User: The target is a CBM-cenC domain-containing protein from the PVC group.

Target sequence: MKKLCWMAIVVAATTLSSWAAQDHSLTNASFESGNFDGWQMFGKHWRTSANMANEKYTDAHSGTMGAVNDVMPVDTDMMQDEWRGLFQSVRAKAGKEYIAGAWIKSMNTSSTESYVELQFLDKAGQVIKFVQSDFVTSDQDFTWVVTPPTEAPQGTESANVRGIVHMIGPVTNDPAYHIFDDFEFKRPEK

Starting minibinder sequence: MRIFRRVRREELEAIARARKLTSLRVLAPADPATGLDAIELSAANGDVLDAYYNAKTDVFYVPED

Co-folded model of the target and the binder:
Amino acid sequence: MKKLCWMAIVVAATTLSSWAAQDHSLTNASFESGNFDGWQMFGKHWRTSANMANEKYTDAHSGTMGAVNDVMPVDTDMMQDEWRGLFQSVRAKAGKEYIAGAWIKSMNTSSTESYVELQFLDKAGQVIKFVQSDFVTSDQDFTWVVTPPTEAPQGTESANVRGIVHMIGPVTNDPAYHIFDDFEFKRPEK
Amino acid sequence: MRIFRRVRREELEAIARARKLTSLRVLAPADPATGLDAIELSAANGDVLDAYYNAKTDVFYVPED
């Protein structure tokens, strides 16, 4: 009897708290389609790890697919800051608190960094406010990288969930690479 | 971890005066998807403010911290 009461309370609380968040699902968040369906990209050298037979760095956090950016040595010849990104737009509600996160693996990071970014946009598509996770600045295996919980400001109609690679300085010999997988956009559980 | 809020030019100028940020550098077009340029404001004493700028709308995004 007490466990049934607990289960009913949990279900009711979940139902009340989650309706708006469940309307805000990322598409292809783990790149299981083997492509970038649902994602927009900017900058060079975004690829999936779908062609594993001939691909160096075909790793993934879940399944066999991730989104990889290779920063080639020639990309840094100009020694100027450059950002590359992949992102999706999803619905978000003003006054609700959100996080965005992804698993990130990096190799030969050198003078490159990666992070997750969450932007809140008005109905005209203009950014009102945005938030960045901590930066991945050194080589690491897949680590959960997440924005701090942030309230969507008044006027919010949507959010961009973004994986960003930032080139700060030269990359020598071998490419630096950053792999993103298993993106999440959700309300904080606490 | 940094949160960026949208401010008008007048508010950025007030922030710059208060912190004595007298130099501005455009680092590069950071974000062709949203049109935000990365900018850096700096003071003679080495204080730095990293911010973003939308040239179409003439608004800035500054850290909240």

Every structure and binding effect discussed here is a computed prediction, not a measurement.

What does Arg6→Phe do in the binder's first strand?

Advisor: It is predicted to be severely damaging. Arg6 forms a salt bridge with target Asp122, hydrogen-bonds to the backbone of Val127 and lies against Ile128. Phenylalanine cannot supply the charge, which may contribute, but the variant has no reliable modelled placement to compare. The starting design remains the parent sequence.

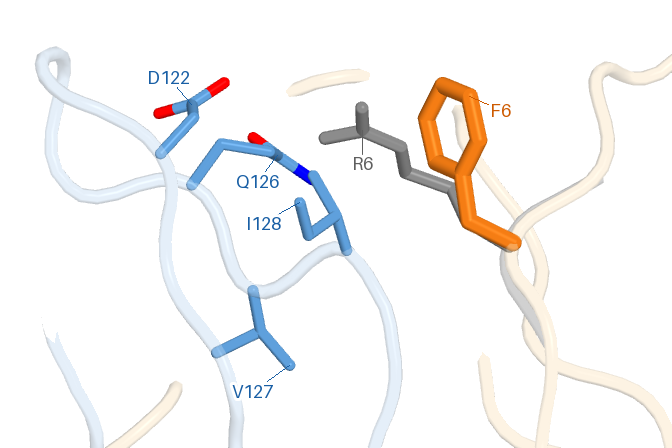
Arg6→Phe near target Asp122, Val127 and Ile128, with the old side chain gray, the new one orange and target residues blue. Each close-up shows one of several predicted models, with close polar atoms joined by dashes; the discussion ignores those that don't recur across predictions.

User: What about Ala28→Lys, in the loop after the binder's second strand?

Advisor: Predicted affinity decreases, so alanine stays. Ala28 rests against target Gln80 and Asp81, whereas lysine meets Glu82 without forming a salt bridge. Binder Leu27 and Thr34 also lose contacts, suggesting that the long side chain unsettles the loop.

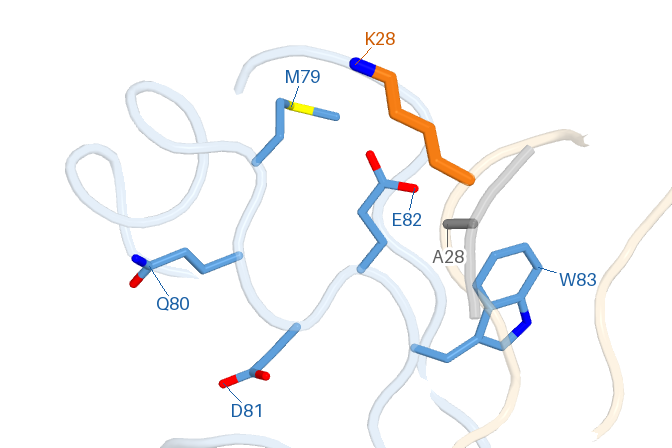
Ala28→Lys beside target Gln80, Asp81 and Glu82.

User: And Pro29→Ser next door?

Advisor: This change is predicted to be beneficial and enters the parent sequence. Both residues only graze target Trp83. Binder Ala28 trades target Gln80 for Trp83, while binder Arg2 and Leu27 lose hydrogen bonds. Removing proline's constraint may let the loop settle differently, though the contacts offer no clear explanation.

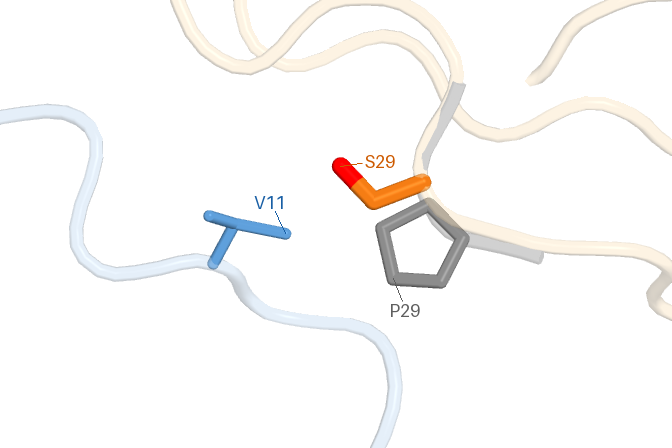
Pro29→Ser with target Val11, the old binder superimposed on the new pose.

User: What happens with Ala28→Tyr and Ala33→Gln together?

Advisor: The pair is predicted to improve binding, and both are carried forward. Where Ala28 touches target Asp81 and Trp83, tyrosine lies against Asp81, His166 and Ile168. Gln33 keeps alanine's contact with target Phe87, adds Phe42 and hydrogen-bonds to Arg162. The backbone of binder Ser29 also gains hydrogen bonds to target Asp81 and Trp83. The larger side chains plausibly reach surface that alanine cannot, but this step does not separate their contributions.

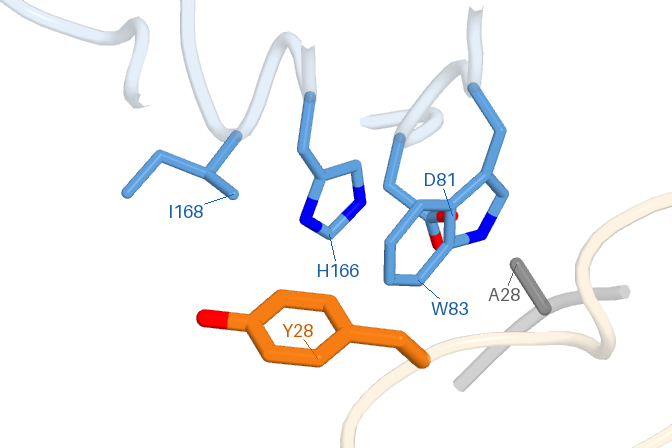
Ala28→Tyr among target Asp81, Trp83, His166 and Ile168.

User: How does Ala30→Leu fare in the same loop?

Advisor: It is predicted to be strongly deleterious and is dropped. Alanine brushes target Trp83, while leucine finds no lasting partner. Binder Tyr28 loses target Ile168, and binder Ser29 loses its backbone hydrogen bond to Asp81, so the added bulk may distort the loop.

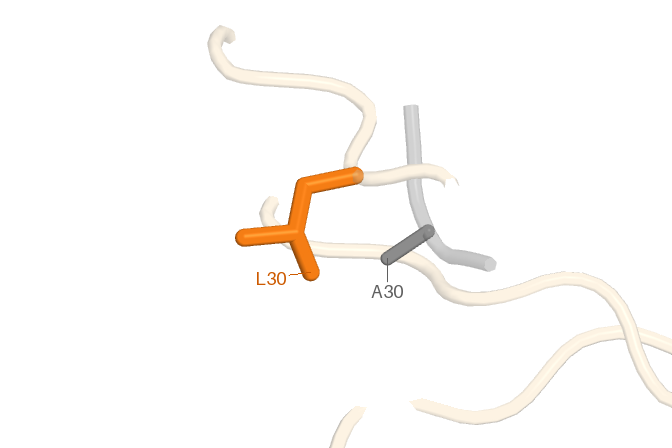
Ala30→Leu, with no target residue near enough to show.

User: What does Tyr52→Arg do in the fourth strand?

Advisor: The result is inferior by the score, so tyrosine remains. Tyr52 sits against target Phe130 and hydrogen-bonds to Gln132, and arginine preserves only the Phe130 contact. A ring tipped with a hydroxyl seems better suited to these adjacent aromatic and polar partners.

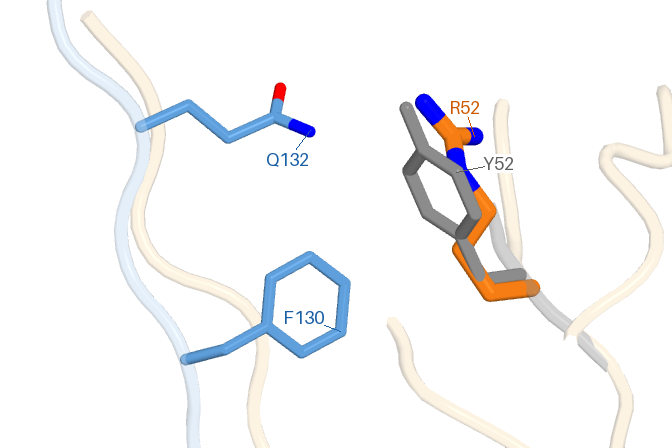
Tyr52→Arg next to target Phe130 and Gln132.

User: And Leu36→Arg in the third strand?

Advisor: This step is predicted to be neutral, and the parent sequence keeps leucine. Either residue contacts target Phe130. Arginine adds a salt bridge to target Glu117 but also approaches the target's positive Arg162, so attraction and repulsion may cancel.

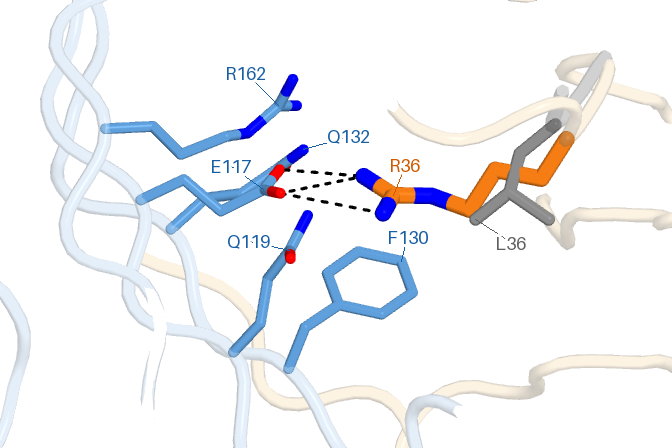
Leu36→Arg near target Glu117, Phe130 and Arg162.

User: What about Ala38→Pro, further along that strand?

Advisor: Predicted affinity increases, and Pro38 joins the parent sequence. Alanine has no persistent target contact at this stage, whereas proline rests on target Trp83, which also gains a hydrogen bond with binder Ser29. Proline rings often pair well with aromatic side chains, a plausible source of the gain.

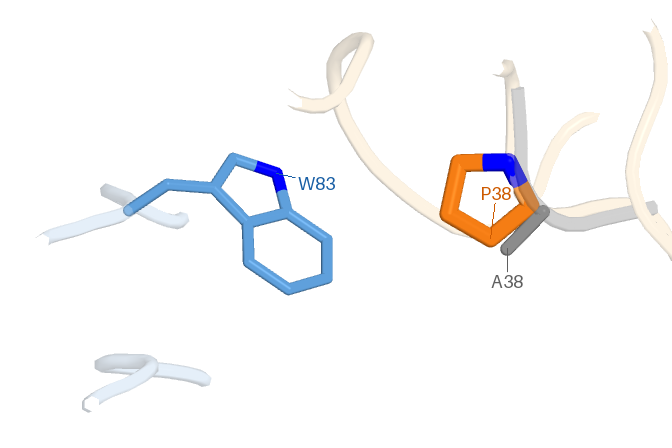
Ala38→Pro beside target Trp83.

User: What comes of combining Met1→Gly and Leu24→Val?

Advisor: Predicted affinity is essentially unchanged, and neither is kept. Glycine retains the backbone hydrogen bond to target Asp134 but gives up methionine's packing against Ser133 and Pro148, which therefore looks dispensable. Binder position 24, in the second strand, makes no stable target contact either way. Binder Ser29 switches its hydrogen bonds from target Asp81 to Glu82.

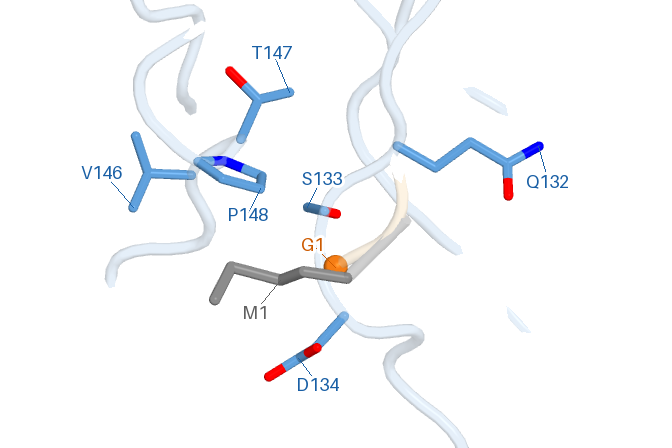
Met1→Gly near target Ser133, Asp134 and Pro148.

User: How about Val26→Gln in the second strand?

Advisor: It is predicted to impair binding, so valine stays. Neither residue holds a contact with the target. Binder Tyr28 and Ser29 move from target Asp81 to Glu82, but a similar shift accompanies the previous, neutral step, so the contacts leave this loss unexplained.

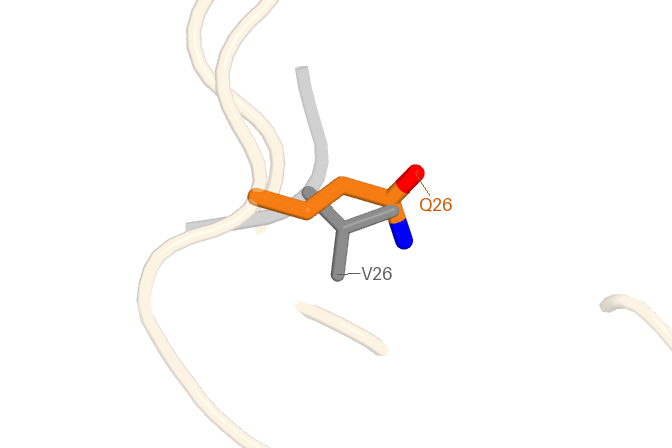
Val26→Gln, with no target residue within drawing range.

User: What does Glu64→His do near the binder's C-terminus?

Advisor: Predicted affinity decreases sharply, and the change is discarded. Glutamate forms a salt bridge with target Lys129, which the mostly uncharged histidine hardly reaches. Losing that charge pair is a likely cause, although binder Tyr28 also parts from target His166 and Ile168.

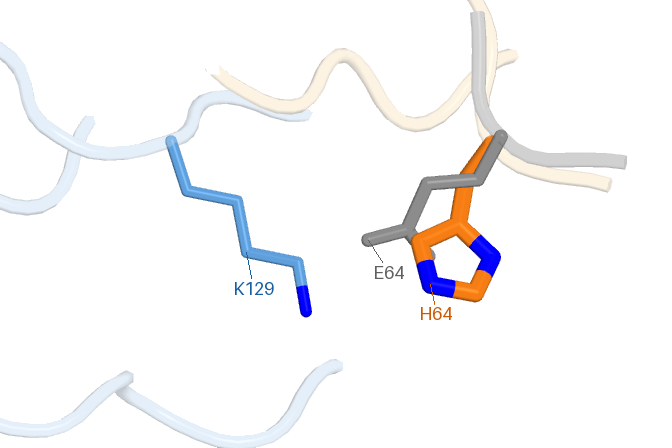
Glu64→His beside target Lys129.

User: And Phe4→Leu, back in the first strand?

Advisor: This is predicted to be deleterious, so phenylalanine remains. Both residues pair backbone to backbone with target Phe130 and lie against Phe130 and Gln132. The unchanged partners do not explain the loss, though the broader aromatic ring may cover them better.

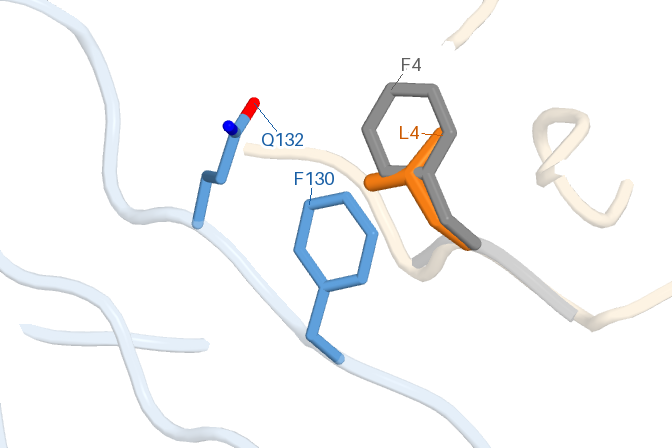
Phe4→Leu with target Phe130 and Gln132.

User: What about Ile3→Ala beside it?

Advisor: It is predicted to impair binding greatly and is not adopted. Isoleucine spans target Lys129, Val131, Pro148 and Thr150, while alanine reaches only Val131. A methyl group probably leaves too much of this patch uncovered. Binder Phe4 also loses target Gln132, and binder Ser29 loses its hydrogen bonds to Asp81.

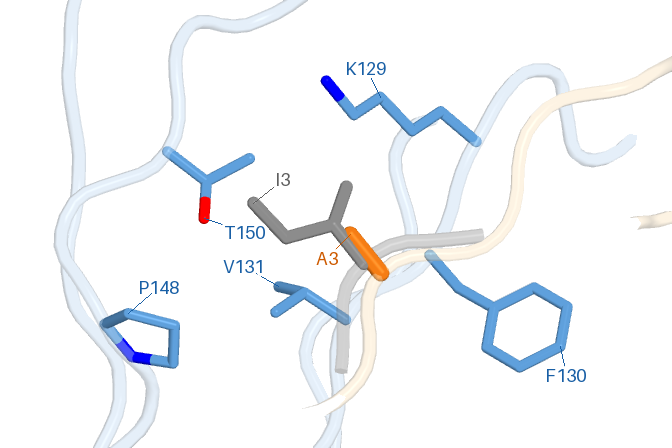
Ile3→Ala among target Lys129, Val131, Pro148 and Thr150.

User: What if Met1→Gly is paired with Val26→Gln?

Advisor: Together they are predicted to be tolerated without a gain, so the parent sequence stands. Gly1 again keeps only the backbone hydrogen bond to target Asp134, and Gln26, like valine, has no regular target partner. The contacts do not show why the cost of Val26→Gln alone disappears here.

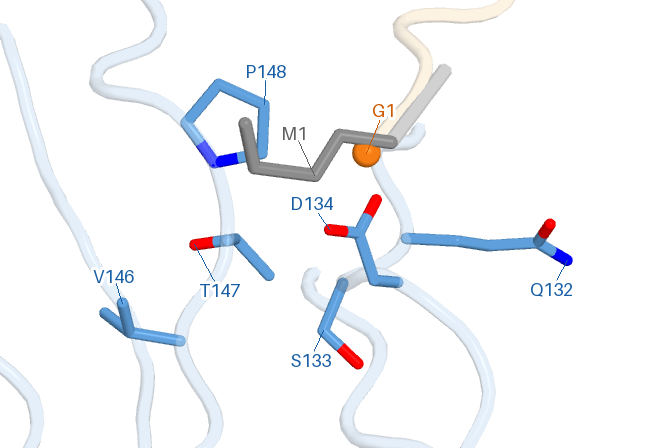
Met1→Gly, from this pairing, near target Ser133, Asp134 and Pro148.

User: How does Gln33→Glu fare in the loop?

Advisor: It is inferior by the score, and glutamine stays. Both touch target Phe42 and Phe87, and glutamate turns the hydrogen bond with target Arg162 into a salt bridge. That may not repay the cost of placing a charge against aromatic rings, particularly with the binder's negative Asp31 nearby.

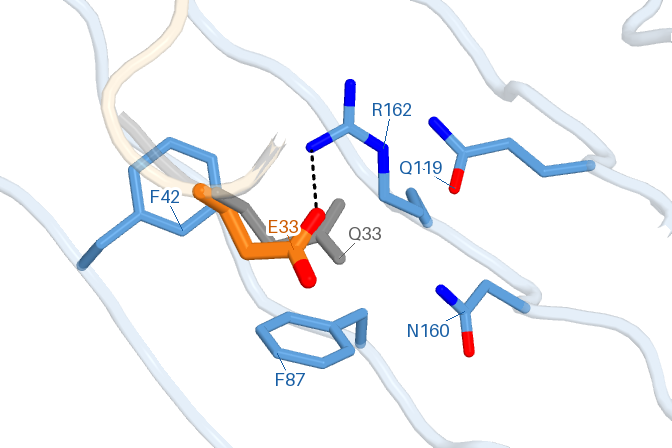
Gln33→Glu among target Phe42, Phe87 and Arg162.

User: And Arg2→Lys together with Val26→Gln?

Advisor: The combination is predicted to be damaging and is left out. In the first strand, lysine preserves arginine's backbone pairing with target Gln132, while binder position 26 still has no firm target contact. Val26→Gln lowers predicted affinity by itself, so the loss cannot be assigned to lysine.

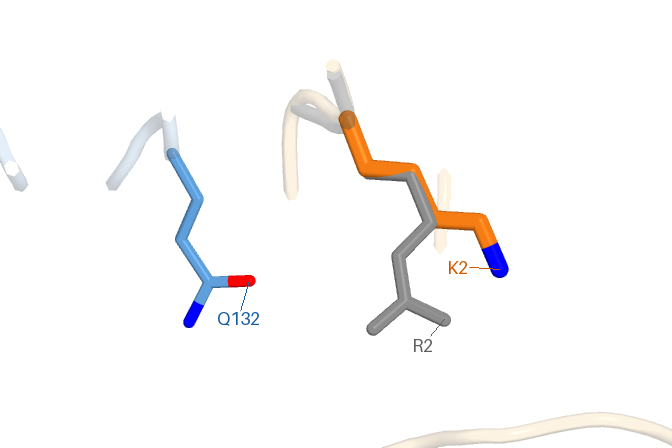
Arg2→Lys next to target Gln132.

User: Which design comes out best overall?

Advisor: The one carrying Ala28→Tyr, Pro29→Ser, Ala33→Gln and Ala38→Pro. It is far superior to the start by the score, and its interface is modelled with confidence.

Final sequence: MRIFRRVRREELEAIARARKLTSLRVLYSADPQTGLDPIELSAANGDVLDAYYNAKTDVFYVPED

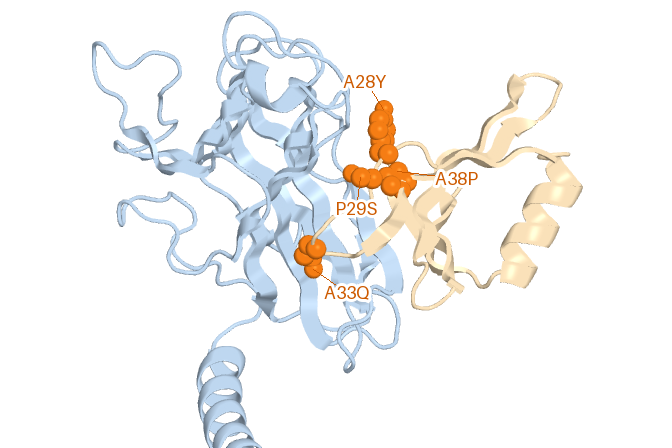
The whole final complex, with the target pale blue, the binder pale orange and side chains that differ from the start as orange spheres.

User: What does this target want from a binder?

Advisor: The predictions favor a first strand that pairs with the target backbone at Ile128, Phe130 and Gln132, carrying a bulky hydrophobic residue at binder position 3, an aromatic one at 4 and arginine at 6. They also favor binder Tyr52 against target Phe130 and Gln132, and a negative charge at binder position 64 facing target Lys129.

In the binder's loop, the preferred arrangement combines Tyr28 against target His166 and Ile168 with an uncharged Gln33 at target Phe42, Phe87 and Arg162. Small residues suit binder positions 29 and 30, serine and alanine respectively, and proline at nearby position 38 suits target Trp83.

The predictions disfavor trimming binder positions 3 or 4, and placing phenylalanine at 6, lysine at 28, leucine at 30, arginine at 52, histidine at 64 or, on its own, glutamine at 26. An added salt bridge is not enough either: those from binder positions 33 and 36 bring no predicted gain, probably because the surroundings of a charge matter as well as its partner.